Designing a minibinder for a DUF4186 domain-containing protein

The target was a DUF4186 domain-containing protein from Actinomycetes.

Target sequence: MTSSPDPRSLDQLLDALARQPFRARFHLRGRDRATAGLKGPATLRWHAYDLIAKRLAPAEPYKDGRQTPYRGHPVFVAQHATATCCRSCLQRWHGIPKGRTLTRDEHVYVVDVICHWIAREMAGGAFSGQDPCRADPDHEIS

Starting binder: QEEEEEEFPSEEIYRKRARAIAELKRLDPDFDERDFDYMFFSLRYELPGVLSDEEALDRATRIFRRRIRRLRRRQ

A model of the two together, with the target as the first chain:
């Protein structure tokens, strides 16, 4: 299927990603959630453009972009939840080839995915329950 | 240092962006602000330390203003 991203397509993508145990454990918590609320959607989108341009967009980002922090900014948390944390993840989960600088359309797409995840996260309750975890996230995929 | 804090453009730069985009949309109502943002951040990181944020924003604005003027002349 070669559809353009729209809100329903993004919802379906995020739901599929959340079925992966590693991705499912990322939520906006503590300081990162407070930052998301304080900054608001427009500022977070502006920050996402900046962080993606700096850390992910280059043809050969440092360590394939694998240096995306797990905490410290809502965008970083979103990147791990949406598989936009490194170029290998972009290729596998989003079909964006490694080895060249992100195009304008790819950059915009990545930012849209990140911002959509943050918006869904902030619209939901503050961590609708921590279900009992069947696998230790620190030992499963990271 | 590898662990420097993220340094985002200032709120002043964000407001200047809004004014630049408004100008560009007055010249070309179909102008897509996402093209502007892509260009600005590309300039910001293509030559790090060479352009200030204000200089990068001004250059992005001039690039699109020139493109719009060029399209008008070719008519």
């Amino acid at each position: 299927m070669t559809s353009s991203p729209d809100p329903r397509s993004l919802d379906q993508l995020l739901d599929a990603l959340a079925r992966q145990p590693f991705r499912a454990r990322f939520h906006l918590r503590g300081r990162d959630r407070a930052t998301a609320g304080l900054k608001g959607p427009a500022t977070l989108r502006w920050h996402a453009y900046d962080l993606i341009a700096k850390r992910l967009a280059p043809a050969e980002p440092y360590k394939d972009g694998r240096q995306t922090p797990y905490r410290g900014h809502p965008v970083f948390v979103a990147q791990h939840a949406t598989a936009t944390c490194c170029r290998s993840c972009l290729q596998r989960w989003h079909g964006i080839p490694k080895g060249r600088t992100l195009t304008r359309d790819e950059h915009v797409y990545v930012v849209d995915v990140i911002c959509h995840w943050i918006a869904r996260e902030m619209a939901g309750g503050a961590f609708s329950g921590q279900d009992p975890c069947r696998a230790d996230p620190d030992h499963e995929i990271s | 240092q590898e662990e420097e804090e993220e340094e985002f453009p200032s709120e002043e730069i964000y407001r200047k962006r809004a004014r630049a985009i408004a100008e560009l949309k007055r010249l070309d109502p179909d102008f897509d602000e996402r093209d502007f943002d892509y260009m600005f951040f590309s300039l910001r990181y293509e030559l790090p330390g060479v352009l200030s944020d204000e200089e990068a924003l001004d250059r992005a604005t001039r690039i699109f203003r020139r493109r719009i003027r060029r399209l008008r002349r070719r008519q």

All structures and binding outcomes here were computed, not measured.

Round 1. Basically, E2L left predicted binding about where it was. Neither glutamate nor leucine at this position, in the binder's N-terminal loop, kept up a contact with the target. The starting design remained the current lead.

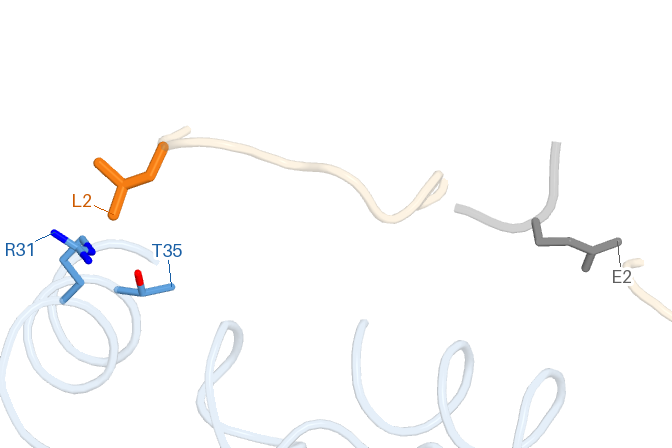
E2L near target R31 and T35, with the old binder laid onto the new pose; the old side chain is gray, the new one orange and target residues blue. Each close-up shows one of several predicted models, with close polar atoms joined by dashes; the text counts only contacts that most of the models share.

Round 2. Predicted binding for E6Y/R44K/Y45A seemed weaker than for the current lead. Binder E6 had rested against target L51 and F76 and formed salt bridges with K54 and R55, all of which tyrosine gave up. In the binder's second helix, K44 only grazed target D50, where arginine had made a salt bridge. Binder Y45 had hydrogen-bonded to D50 and lain against D50, A53 and K54, whereas alanine reached only A53. Any of these losses could have mattered.

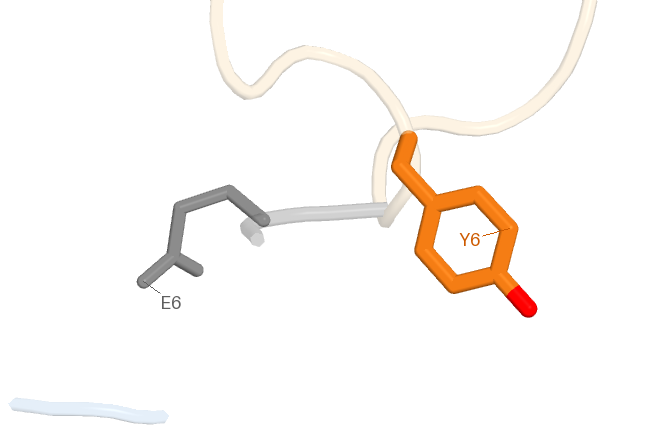
E6Y, with the old binder laid onto the new pose and no target residue close enough to draw.

Round 3. With F41D on the binder, modelled affinity fell sharply. The phenylalanine, in the second helix, had nestled against target W46, Y49 and D50, and the variant could not be placed reliably. Aspartate probably hurt both by removing a ring from an aromatic patch and by bringing a negative charge close to D50.

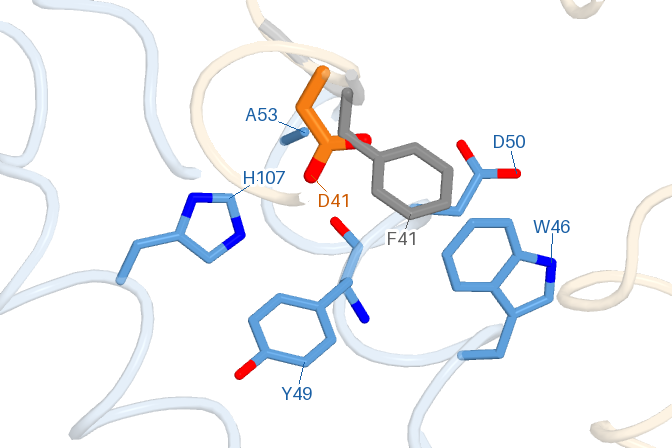
F41D laid onto the earlier design's pose, with target W46, Y49, D50, A53 and H107.

Round 4. Introducing E6V/F40M/F41A lowered the binder's predicted affinity. V6 still touched target L51 and F76 but could not form salt bridges. M40 kept phenylalanine's contact with target W46, while A41 retained only Y49. The binder shifted, its N-terminal loop meeting target P69, Y70 and R71 as its F8 left D50 and L51. The missing ring at 41 was a plausible cause, though it was not isolated.

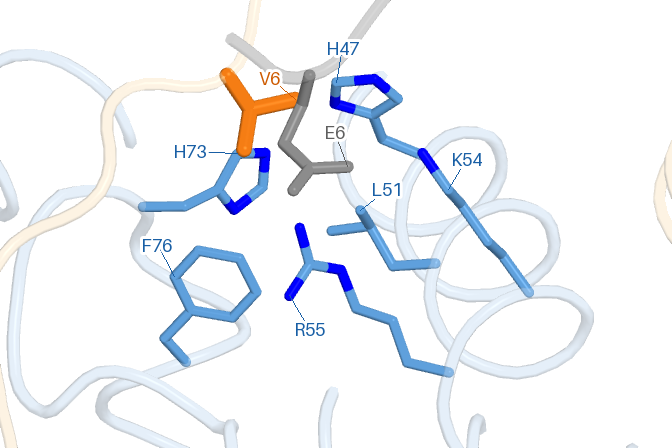
E6V among target H47, L51, K54, R55, H73 and F76.

Round 5. Given E7I/F8P/R44Y, the variant was expected to fall far short of the current lead. No dependable model of the complex emerged. Binder E7 had only brushed target D50, but F8 had sat among H47, D50, L51 and H73, a space proline would be unlikely to fill. Tyrosine at 44 also removed the charge that had paired with D50.

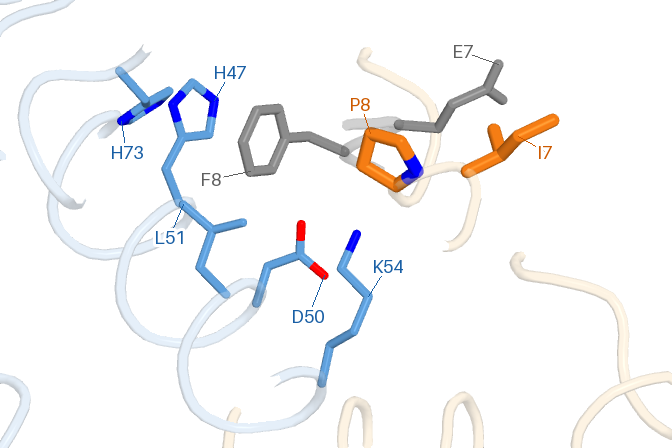
F8P and E7I with target H47, D50, L51, K54 and H73.

Round 6. R44Y alone pushed predicted binding steeply downward. Tyrosine found no lasting contact in place of the salt bridge to target D50. Binder P9 also left target W46, although binder R34 gained contact with Y49. This replacement was therefore damaging even without the loop changes of round 5, perhaps because a neutral ring could not complement D50.

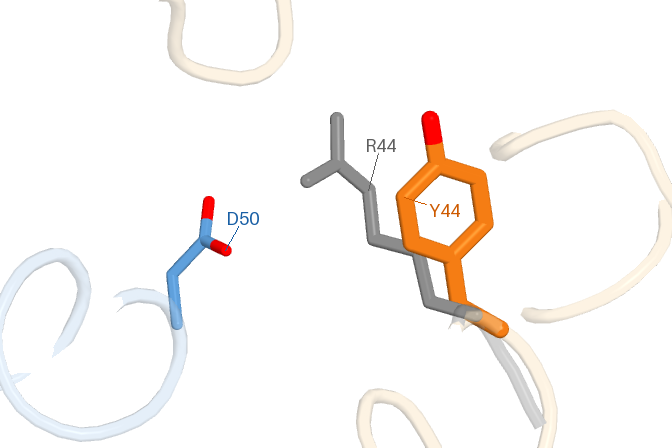
R44Y beside target D50.

Round 7. Modelled binding for E6Q/E11Y/Y45R came out below the current lead's. Q6 hydrogen-bonded to target D50 and touched L51, but lost F76 and the salt bridges. Position 11, in the binder's first helix, stayed clear of the target. R45 hydrogen-bonded to the backbone of target A53 and leaned on A53 and P58, abandoning D50 and K54. The new contacts apparently did not repay those lost.

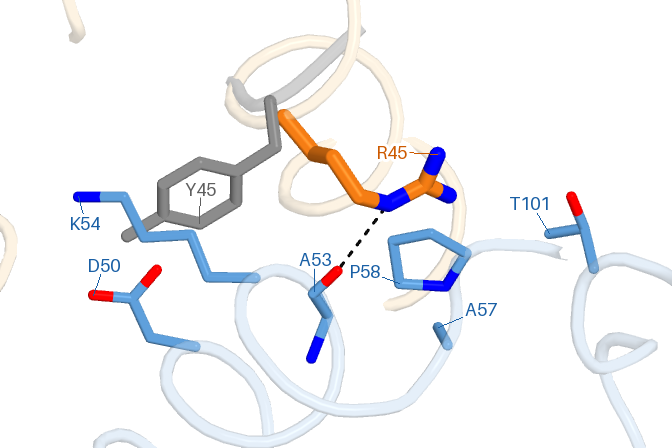
Y45R with target D50, A53, K54, A57, P58 and T101.

Round 8. With Y38W on the binder, predicted affinity increased. The tyrosine, in the second helix, had hydrogen-bonded to the backbone of target L102 and lain against T103, R104 and H107. Tryptophan kept only R104 and H107, so the gain did not come from extra partners. Its broader ring may have fitted better against the flat arginine and histidine groups. This variant became the current lead.

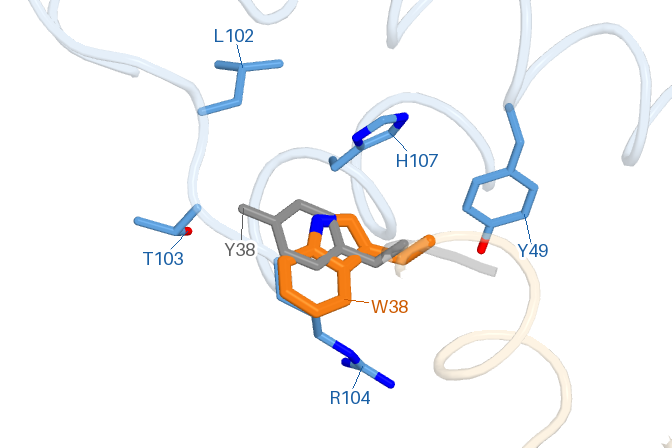
Y38W with target Y49, L102, T103, R104 and H107.

Round 9. Introducing E2A/E4K/F40E greatly lowered predicted affinity. The model offered no trustworthy placement. Binder E2 and E4 had made no regular target contacts, whereas F40 had lain against target W46. That made glutamate at 40, a charge in place of a ring, the likeliest culprit, though the loop replacements could not be excluded.

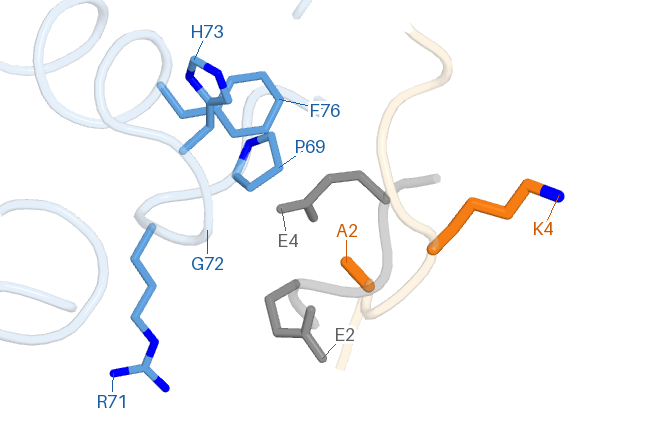
E4K and E2A near target P69, R71, G72, H73 and F76.

Round 10. Given D32K/R34L/Y45A, the variant was expected to bind far less well than the current lead. Reversing the charge at binder loop position 32 broke its salt bridge to target R104. L34 touched target Y49 and V108 and removed arginine's repulsion with R104, but sacrificed a salt bridge to D112. A45 again reached only A53, and binder R44 now sat near the similarly charged target K54. The damage could not be assigned to any one replacement.

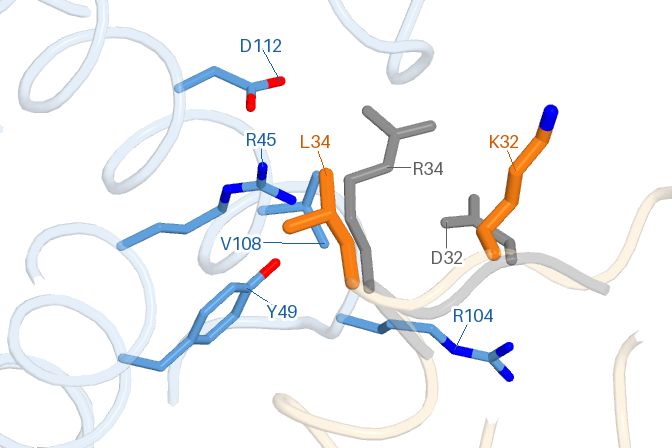
R34L and D32K with target R45, Y49, R104, V108 and D112.

Round 11. Basically, F40L sent predicted binding far downward. The variant had no credible bound arrangement. Leucine is hydrophobic like phenylalanine, so greasiness alone seemed insufficient beside target W46. A flat ring may have suited that spot better than a branched chain.

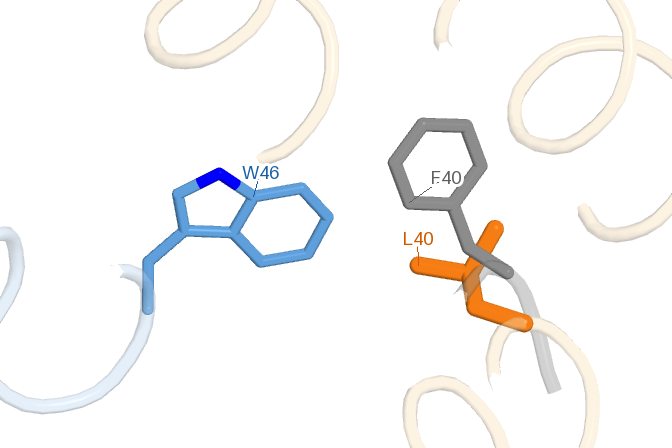
F40L beside target W46.

Round 12. Computed binding for R44N seemed much weaker than for the current lead. Its position on the target was left uncertain. Asparagine is polar, but lacks the reach and charge arginine had used to pair with target D50. Like round 6, this suggested that position 44 was hard to change.

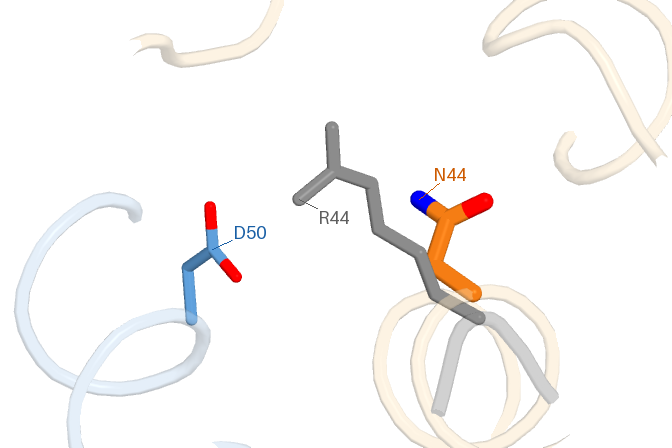
R44N beside target D50.

Round 13. With E7G/A18E/F40H on the binder, modelled affinity rose above the current lead's. G7 only skimmed target D50, as glutamate had, and position 18 in the first helix remained out of contact. H40 kept a ring but scarcely met target W46. Binder R34 gained contact with target Y49, while R44 lost its salt bridge to D50, so arginine's value may go beyond that pairing. Removing a negative charge near D50 might have helped, but the contacts did not explain the gain, and no replacement was isolated. All three were carried forward in the new current lead.

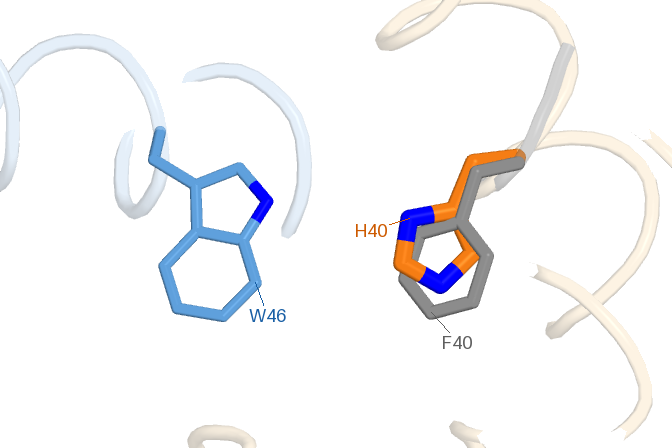
F40H beside target W46.

Round 14. Introducing E6Y/S42T/R66E lowered predicted affinity. Binder E6 no longer held a steady contact in the current lead, and tyrosine now settled against target L51 and F76. T42, like serine, lay just at the edge of target A53 and H107, and position 66 in the third helix stayed away from the target. These contacts gave no clear reason for the decline.

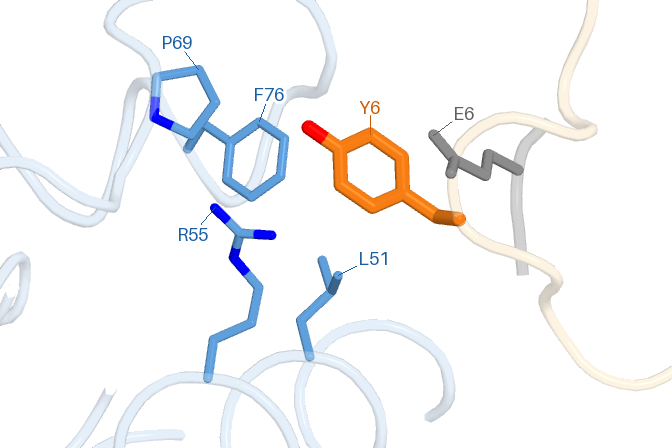
E6Y with target L51, R55, P69 and F76.

Round 15. Given E2L/S42T/A56V, the variant was expected to trail the current lead by a wide margin. L2 now reached target P69, G72 and F76, T42 grazed only H107, and position 56 in the third helix made no contact. Binder D37 and H40 gained contact with target W46, R44 regained its salt bridge, and R34 no longer crowded target R104. The seemingly richer interface did not account for the result. S42T also appeared in round 14, but was never tested alone.

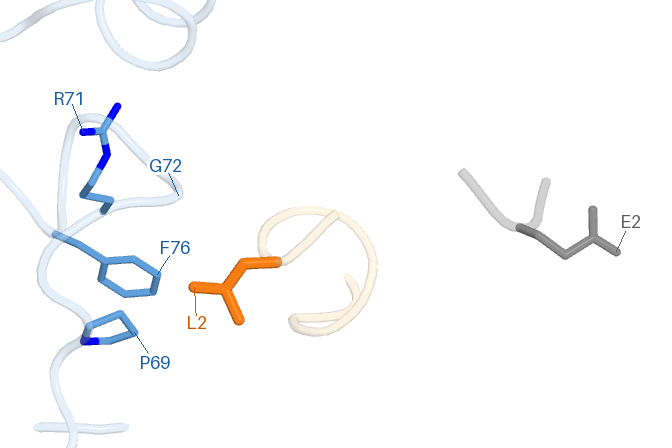
E2L near target P69, R71, G72 and F76, with the old binder laid onto the new pose.

Round 16. D35W/F41Q/Y45W drove predicted binding sharply downward. W35 lay against target R104 instead of forming a salt bridge, and binder D32 lost its bridge to R104 too. Q41 kept target Y49 and D50 but missed W46. W45 preserved the hydrogen bond to D50 and contact with A53 and K54. Binder R44 paired with D50 again, while F8 drew away from it. Weaker holds on R104 and W46 plausibly contributed.

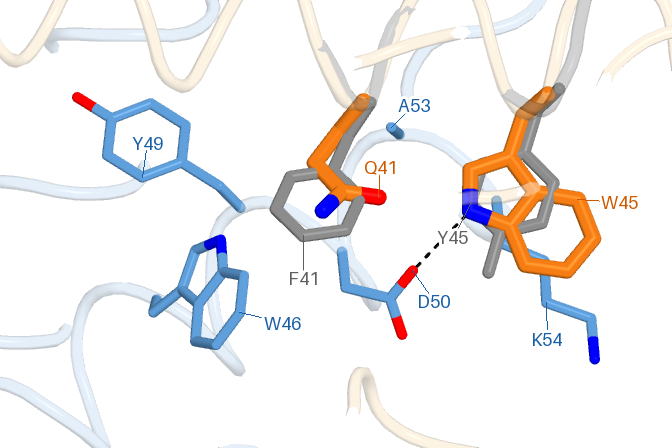
Y45W and F41Q with target W46, Y49, D50, A53 and K54.

The best design was the one from round 13, carrying E7G/A18E/Y38W/F40H. It was predicted to bind far better than the start, with a confidently modelled interface.

Final binder: QEEEEEGFPSEEIYRKRERAIAELKRLDPDFDERDFDWMHFSLRYELPGVLSDEEALDRATRIFRRRIRRLRRRQ

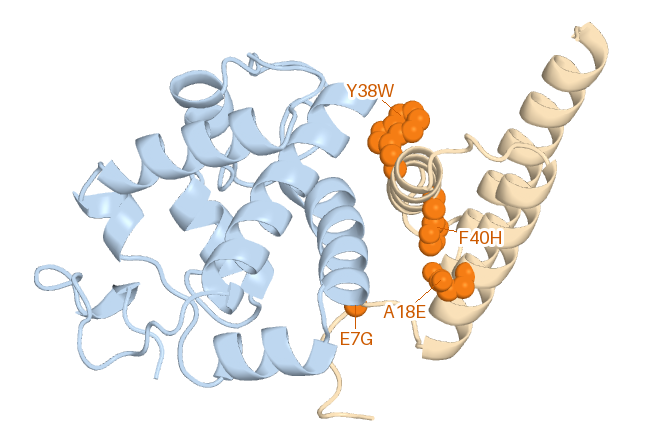
The final complex, with the target pale blue, the binder pale orange and side chains that differ from the start as orange spheres.

The predictions favored a binder that covered the target's helical surface around W46, Y49 and D50. Binder F41 lay against all three, while P9, I13, Y14 and R17 gathered around W46. The best design also kept aromatic F8 against target H47, L51 and H73, and Y45 hydrogen-bonded to D50, though neither was tested alone. At binder position 38, tryptophan was preferred to tyrosine against target R104 and H107. Charge pairing completed the interface, with binder D32 and D35 meeting target R104, R34 meeting D112, and E5 meeting K39.

The predictions also favored keeping arginine at binder position 44, despite its inconstant salt bridge, and a ring, phenylalanine or histidine, at 40. The clearest things to avoid were aspartate at 41, leucine at 40, and tyrosine or asparagine at 44. Variants that disrupted the acidic residues facing target R104 or shrank binder Y45 also fared poorly, and extra contacts from the N-terminal loop were no guarantee of better predicted binding.